An aspartate on an exposed strand marks this site on a cupin from Streptacidiphilus: in the starting model, neighbouring residues of a nanobody's CDR2 meet it with both side-chain and backbone hydrogen bonds. All structures here are computed, and every verdict on binding is a prediction with no measured affinity behind it.

Target sequence: MHELPLVAATQLQQARSSSHGRASRLLLHMNMLRTSLIALTKGSVLDEHEAPHAGTLQVLEGKIRLSAESGATLELAAGELAEVPQERHDLLAISDAVVLLTTVTGVSGPEF

Starting nanobody, numbered sequentially rather than by an antibody scheme: EVQLVESGGGLVQAGGSLRLSCVASGITIKNSHLAWYRQPPGNERDWVATISRFSTLYADSVKGRFTVSRDNAKNTLYLQMNSLEPEDTATYYCWDRNNDIWGQGTLVTVSS

The two are predicted to dock like this:
């Protein structure tokens, strides 16, 4: 069990101390399901080279921008939840921000 | 082996425009995460702008006045600065996030 406000505060402090402006912690890893808490300082980037099979992004603090290869963009603020894009994307922190990312990975479809 | 070289700084009157260049070697800027920072005299480096693979983000103090762009053929990052004000006076640096490499900086002085 994880107390998200405490983890968020710790990770944000670590992100502020990082030269890359980012700190993350894997909270849950249940087979193919992963939940990570990610802290970003203003102006920082999290680059996703591969879209997950499925995922959700919840903003716990601050504001972020999701930008996809297609040119689609979506801005999210604290308390908002969205699907992770099904295409290559990145995440930019508009302010200091904390997000909860849940993904399903390693799932093989009919073509395994 | 990675090098970043800024140029284009100089003296400009308030309200004027200036374009800075950051020529990269040892990396390919097309897919890099790069940033502009500035250091006013006697102060710490301040974040100015970030360019990710799919988006750009600007500090509030420069939004609407400054524009980041890439020229992939010349492996060069640009910072177009319009409506310059005396508070924009600083040494401007480009930064390669992945390698934690800074350029030498180029001085911009904005006179009233």
């Amino acid at each position: 069990m994880h107390e998200l406000p405490l983890v968020a505060a710790t990770q944000l402090q670590q992100a502020r101390s990082s030269s890359h402006g980012r700190a993350s912690r894997l909270l849950l890893h249940m087979n193919m399901l992963r939940t990570s808490l990610i802290a970003l300082t203003k102006g920082s980037v999290l680059d996703e080279h591969e879209a997950p099979h499925a995922g959700t992004l919840q903003v716990l603090e601050g504001k972020i921008r999701l930008s996809a290869e297609s040119g689609a963009t979506l801005e999210l603020a604290a308390g908002e939840l969205a699907e992770v894009p099904q295409e290559r994307h990145d995440l930019l922190a508009i302010s200091d921000a904390v997000v909860l990312l849940t993904t399903v990975t390693g799932v093989s479809g009919p073509e395994f | 082996e990675v090098q970043l070289v800024e140029s284009g700084g100089g003296l400009v009157q308030a309200g004027g425009s200036l374009r800075l260049s950051c020529v990269a070697s040892g990396i390919t800027i097309k897919n890099s995460h790069l940033a502009w920072y500035r250091q006013p005299p006697g102060n710490e480096r301040d974040w100015v702008a970030t360019i990710s693979r799919f988006s750009t983000l600007y500090a509030d103090s420069v939004k609407g006045r400054f524009t980041v762009s890439r020229d992939n053929a010349k492996n060069t990052l640009y910072l177009q600065m319009n409506s310059l004000e005396p508070e924009d006076t600083a040494t401007y640096y480009c930064w390669d996030r992945n390698n934690d490499i800074w350029g030498q900086g180029t001085l911009v002085t904005v006179s009233s």

That aspartate is the target's Asp90, and its partners are the binder's Ser52 and Phe54. Elsewhere, the binder's His33 in CDR1 lies against the target's Val45 and Asp47, framework Trp47 covers Lys42 and Gly43, and Arg97 in CDR3 reaches His20. Each design is compared with the working design, the best so far, which is initially this starting sequence.

If S55A/L57Y is introduced into CDR2, binding is predicted to weaken greatly. The binder's Ser55 hydrogen-bonds to the target's Arg65, while Leu57 rests against the target's Leu92 and Ile94. Alanine removes the hydroxyl, and tyrosine puts a broad ring in place of a compact aliphatic group. The variant cannot be placed reliably on the target, and this pair does not show which substitution is responsible.

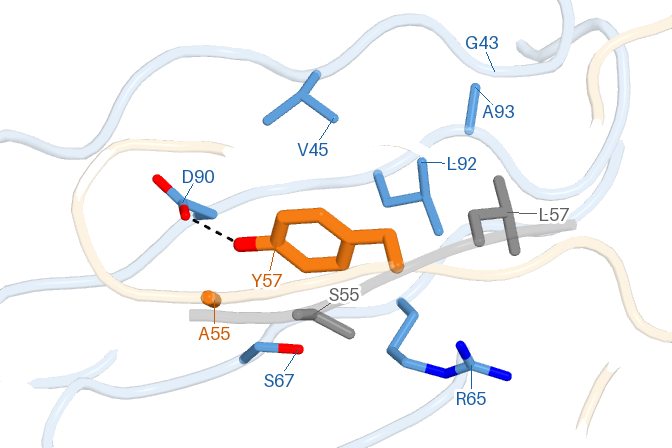
S55A/L57Y near the target's Arg65 and Leu92, with old side chains gray, new ones orange and target residues blue. In every panel, a dashed line is a polar contact in that particular model; only those that persist from model to model count as bonds in the text.

Introduce L57R and what you get is a steep decline in predicted binding, again without a dependable pose. The binder's leucine suits the nonpolar surface of the target's Leu92 and Ile94. Arginine plausibly fails to match it, and would also bring a positive charge near the target's Arg65.

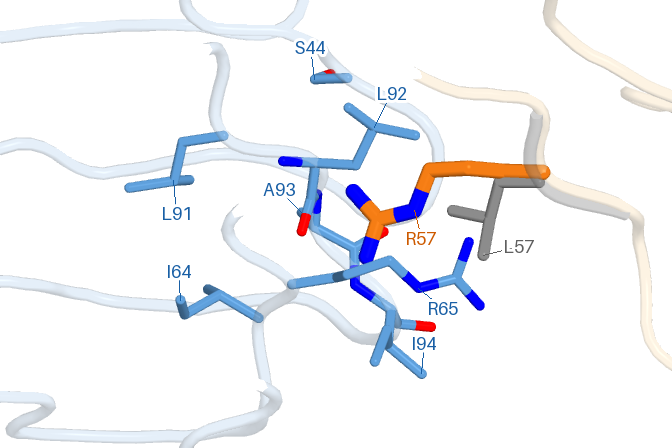
L57R laid onto the earlier design's pose, near the target's Arg65, Leu92 and Ile94.

Where L57Y is made alone, predicted affinity falls sharply and the binding geometry is uncertain. Tyrosine is therefore damaging even with the binder's Ser55 intact, which leaves the effect of S55A unknown. Since a neutral aromatic fares badly as well as a charged side chain, the target's Leu92 and Ile94 seem to favor leucine's size and shape along with its hydrophobicity.

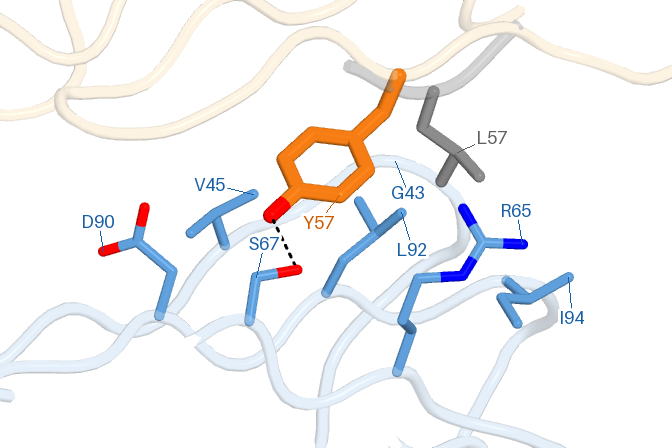
L57Y with the target's Arg65, Leu92 and Ile94.

For T50S/S52H, the computed result is a large loss relative to the working design. In CDR2, Thr50 hydrogen-bonds to the backbone of the target's Gly43, and Ser52 sits against Val45 while bonding to Asp90. Serine at 50 keeps a hydroxyl but gives up a methyl, and histidine at 52 needs much more room. Crowding is a reasonable guess, though the two changes are not separated and no trustworthy pose emerges.

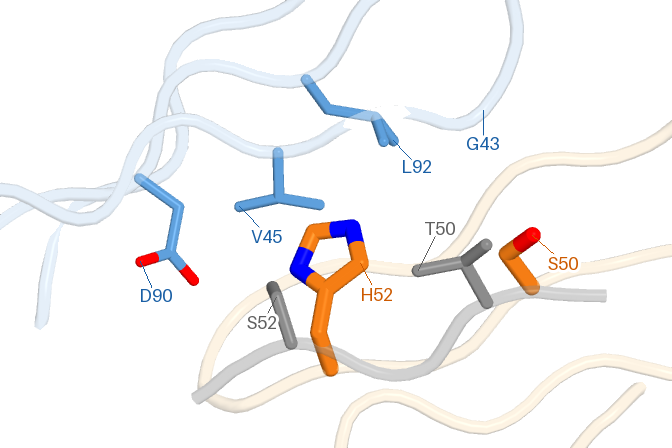
T50S/S52H with the target's Gly43, Val45 and Asp90.

If S52I/L57Y is introduced, binding is expected to become much weaker, and the complex is poorly defined. Isoleucine could offer the target's Val45 a nonpolar partner, but it cannot replace the serine's hydrogen bond to Asp90. Because L57Y is already costly alone, this design shows only that S52I does not rescue it.

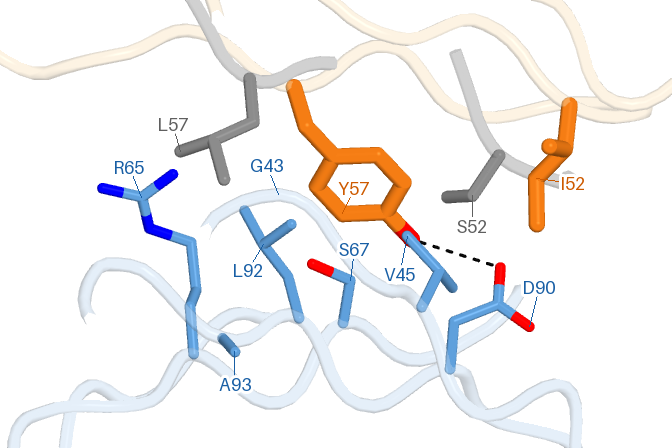
S52I/L57Y with the target's Val45, Asp90 and Leu92.

Introduce S52Q/D100A and predicted binding drops heavily, with no reliable placement of the nanobody. Glutamine can donate a hydrogen bond as Ser52 does, but its reach may be too long for the space by the target's Val45 and Asp90. The binder's Asp100, in CDR3, only grazes the target's Ser19. Suspicion thus falls on position 52, although it has never been changed alone.

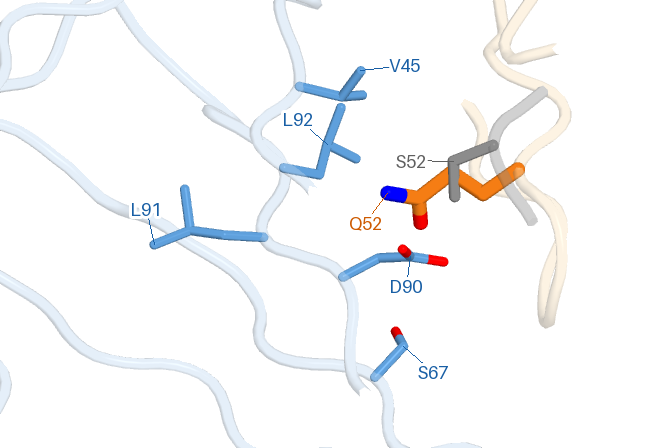
S52Q with the target's Val45, Asp90 and Leu92.

Where R53D/D100E is made, modelled affinity slips. The binder's Arg53 in CDR2 lies close to the target's Arg88, so reversing its charge looks attractive, but an aspartate there would also be near the target's Asp47 and Asp90. One repulsion may simply replace another. Glutamate at 100 lengthens a side chain that scarcely meets the target, and the pose is too uncertain to confirm either effect.

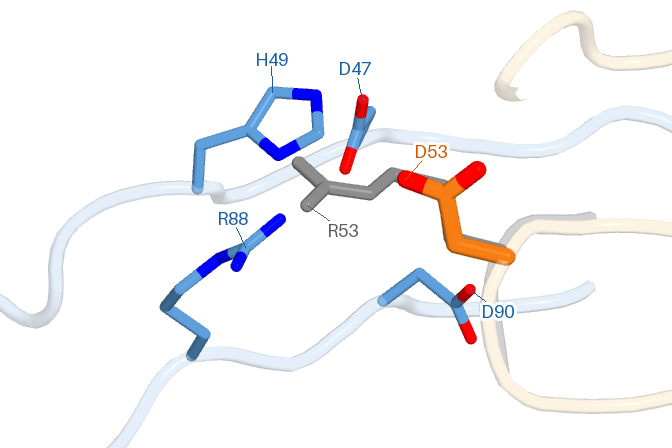
R53D with the target's Asp47, Arg88 and Asp90.

For F54N/S55F, the prediction is a major loss against the working design. The binder's Phe54 spreads across the target's Ser67, Ala68, Glu69, Arg88, His89 and Asp90. Asparagine offers much less surface, while phenylalanine at 55 adds bulk and removes the hydroxyl that meets the target's Arg65. With no credible pose to inspect, all that can be said is that moving the ring one position along does not appear to preserve its role.

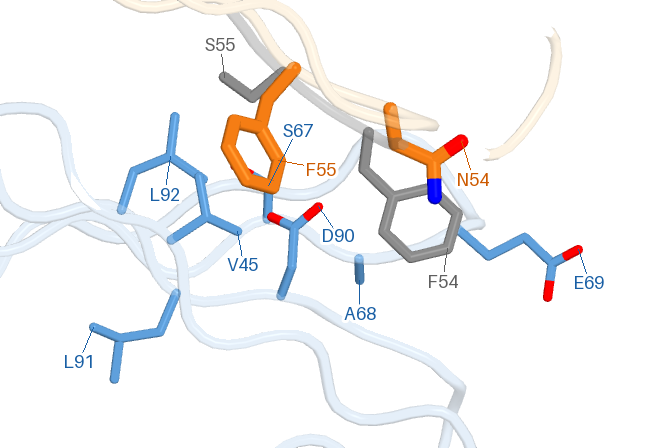
F54N/S55F laid onto the earlier design's pose, near the target's Ser67, Glu69 and Asp90.

If L34F is introduced into CDR1, predicted binding improves. Neither the leucine nor the phenylalanine makes a steady contact with the target. Elsewhere, however, the binder's Thr50 now touches the target's Leu92, and Arg53 forms a salt bridge with the target's Asp47. The larger residue may adjust packing within the nanobody and so reposition CDR2, an indirect effect that the contacts cannot establish. L34F enters the working design.

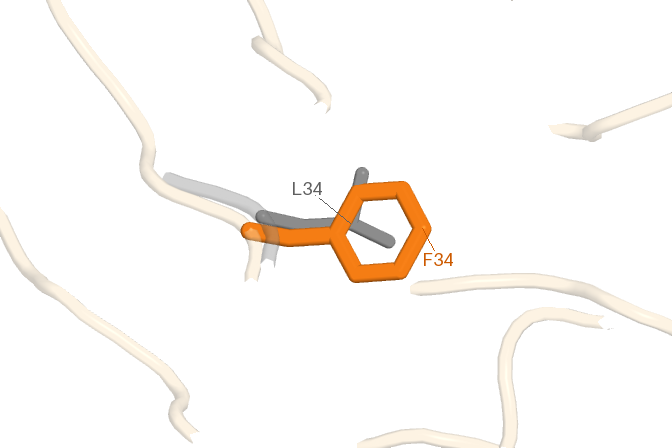
L34F, with no target residue close enough to be drawn.

Introduce H33S/R97S and what you get is an improvement in predicted binding. In the working design, His33 touches the target's Val45, Asp47 and Asp90 and hydrogen-bonds to Asp47. Serine keeps that bond and the Val45 contact with less bulk. At 97, arginine bonds to the target's His20 and Val45 but sits near the like charge of Arg22, whereas serine gives up those bonds and forms one with Arg22 itself.

Meanwhile, the binder's Arg53 settles against the target's Asp47 and bonds to the His89 backbone, and Asn98 gains a bond to Asp47. Relief of repulsion and extra room around Asp47 are both plausible causes. The substitutions share the credit, and both are carried forward.

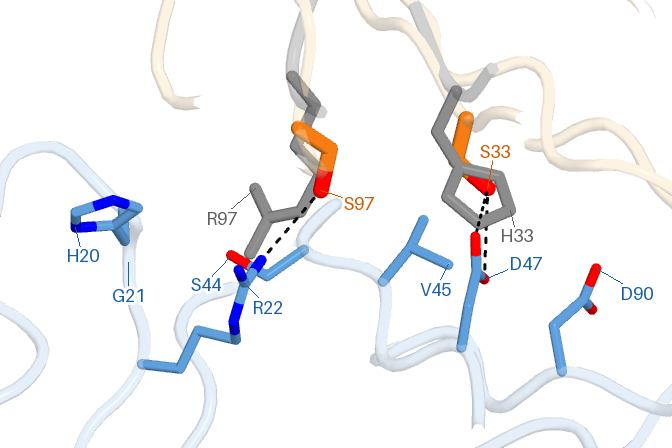
H33S/R97S with the target's His20, Arg22, Val45 and Asp47.

Where F54L/S55N is made, computed affinity declines. Leucine covers much of the same surface as the binder's Phe54, but loses the target's Arg88 and the backbone hydrogen bond to Asp90. Asn55 keeps the bond to the target's Arg65 and adds one to Ser67. The binder's Arg53 picks up a salt bridge with Glu69 and contact with Arg88 while losing its bonds to His89 and Asp90, and Ser33 lets go of Asp47. The new polar contacts apparently do not repay the disturbance around Asp90.

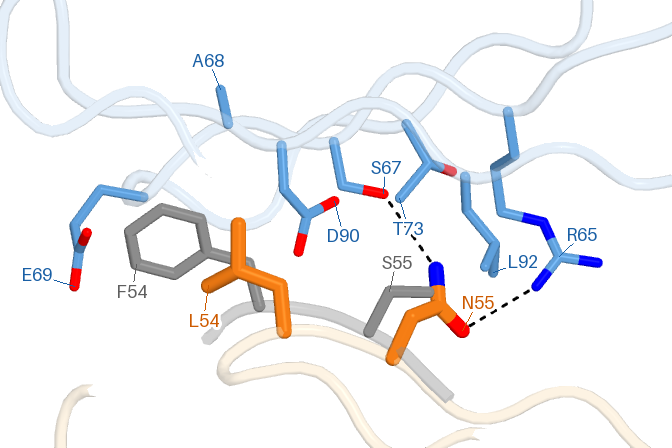
F54L/S55N with the target's Arg65, Ser67, Glu69 and Asp90.

For L57W/W95N, the modelled result is a severe loss relative to the working design. Trp57 touches the target's Arg65 and Leu92 but no longer Ile94. The binder's Thr56 loses its backbone bond to Arg65 and Ser52 leaves Val45, although Ser33 gains a backbone bond to Asp47. In CDR3, asparagine gives up the contact of Trp95 with the target's Ser19 and His20. Either substitution could be costly, and the shifts in CDR2 fit the earlier suggestion that position 57 has little room.

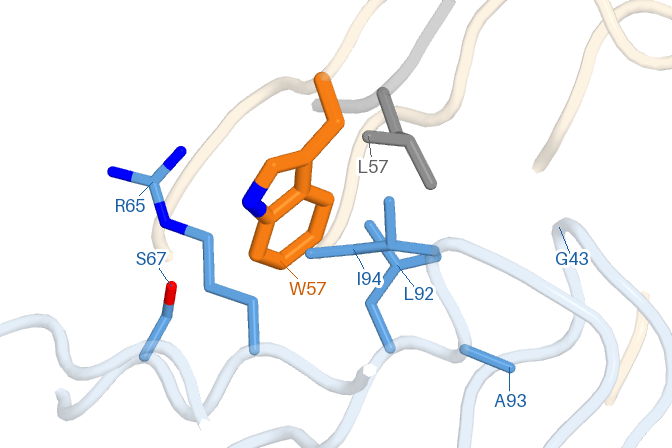
L57W with the target's Arg65, Leu92 and Ile94.

If F54R/T56S is introduced, binding is predicted to weaken. Arg54 forms a salt bridge with the target's Glu69 and touches Ser67, but abandons the rest of the phenylalanine's footprint and its backbone bond to Asp90. The neighbouring Arg53 also loses its close fit against Asp47 and its bonds to His89 and Asp90. Ser56 retains the backbone bond to the target's Arg65, so the missing ring is the likelier cause.

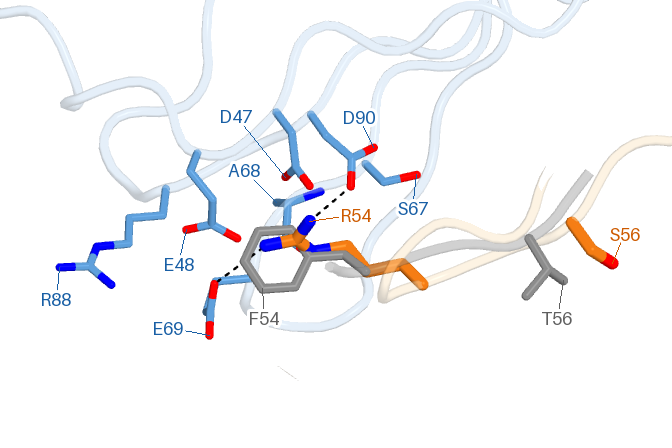
F54R/T56S with the target's Ser67, Glu69, Arg88 and Asp90.

Introduce D100N and what you get is essentially no shift in predicted binding. By now the binder's Asp100 hydrogen-bonds to the target's Ser19 and touches His20. Asparagine does both and lies more closely against Ser19, with minor exchanges of contact in CDR2. The negative charge seems dispensable here, but the working design keeps Asp100.

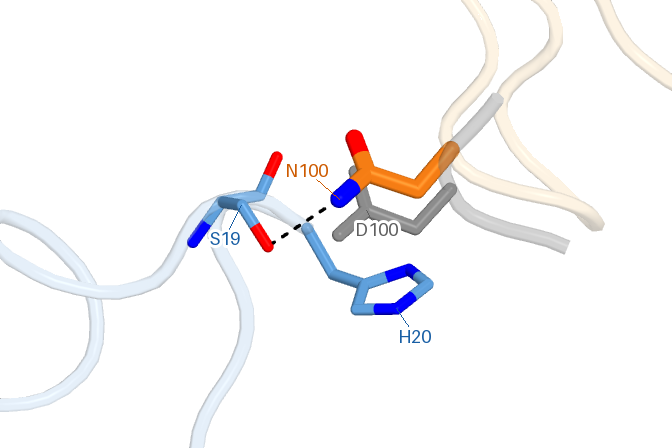
D100N with the target's Ser19 and His20.

Where Y58D/S97D is made, predicted affinity climbs. Aspartate at 97 turns the serine's hydrogen bond with the target's Arg22 into a salt bridge, and restores a backbone bond to His20. Position 58 in CDR2 has no steady target contact as either tyrosine or aspartate. Charge pairing is the natural explanation, though an indirect contribution from Y58D cannot be excluded. Both substitutions join the working design.

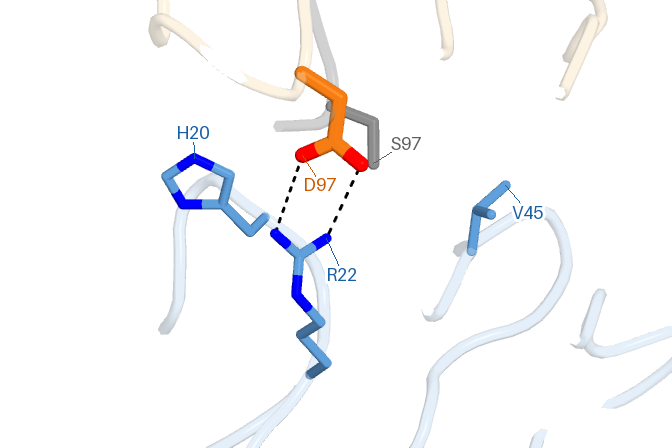
S97D with the target's His20, Arg22 and Val45.

For R53V, the predicted result is a loss relative to the working design. The binder's Arg53 makes a salt bridge with the target's Asp47, bonds to the backbones of Glu48 and His89, and uses its own backbone to bond to Asp90. Valine only brushes Asp47, Arg88 and Asp90, and Phe54 loses its backbone bond to Asp90 too, although Asn31 gains a backbone bond to Arg88. Arginine's network appears to outweigh its repulsion from the target's Arg88, so it stays.

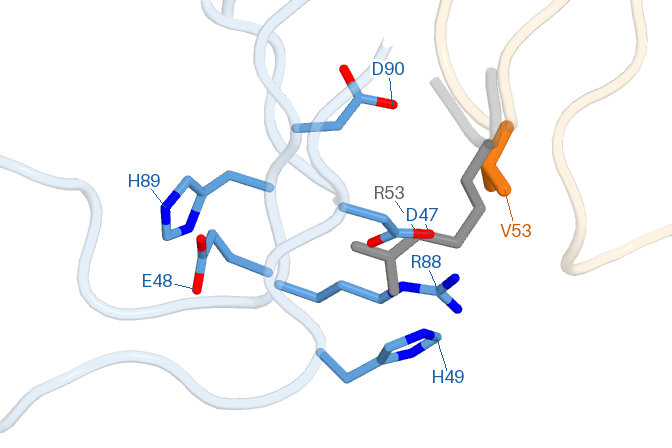
R53V with the target's Asp47, Glu48, Arg88, His89 and Asp90.

The best design overall carries H33S/L34F/Y58D/R97D. It is predicted to bind far better than the starting nanobody, and its interface is modelled with confidence.

Final sequence: EVQLVESGGGLVQAGGSLRLSCVASGITIKNSSFAWYRQPPGNERDWVATISRFSTLDADSVKGRFTVSRDNAKNTLYLQMNSLEPEDTATYYCWDDNNDIWGQGTLVTVSS

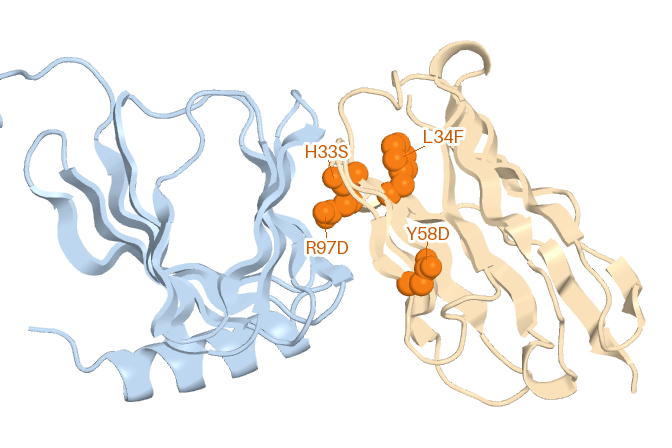
The whole final complex, with the target pale blue, the binder pale orange and side chains that differ from the start as orange spheres.

The predictions favor a binder whose CDR2 keeps its close fit around the target's Asp90. That means a small hydroxyl at 52, arginine at 53 to pair with Asp47, phenylalanine's broad face at 54, and leucine at 57 against Leu92 and Ile94. Thr50, Ser55 and the backbone of Thr56 supply hydrogen bonds to the target's Gly43 and Arg65, while framework Trp47 and Asp60 engage Lys42.

Outside CDR2, the models favor serine at 33 beside the target's Val45 and Asp47, and an acid at 97 facing Arg22, though both arrive with a second substitution. Trp95 supplies nonpolar surface against His20, position 100 accepts aspartate or asparagine, and phenylalanine at 34 helps without a steady target contact. The predictions argue against large or charged residues at 57 and against removing Arg53. On the evidence of paired substitutions, they also discourage bulk at 52, a positive charge at 97, and trading the Phe54 ring for a new polar contact.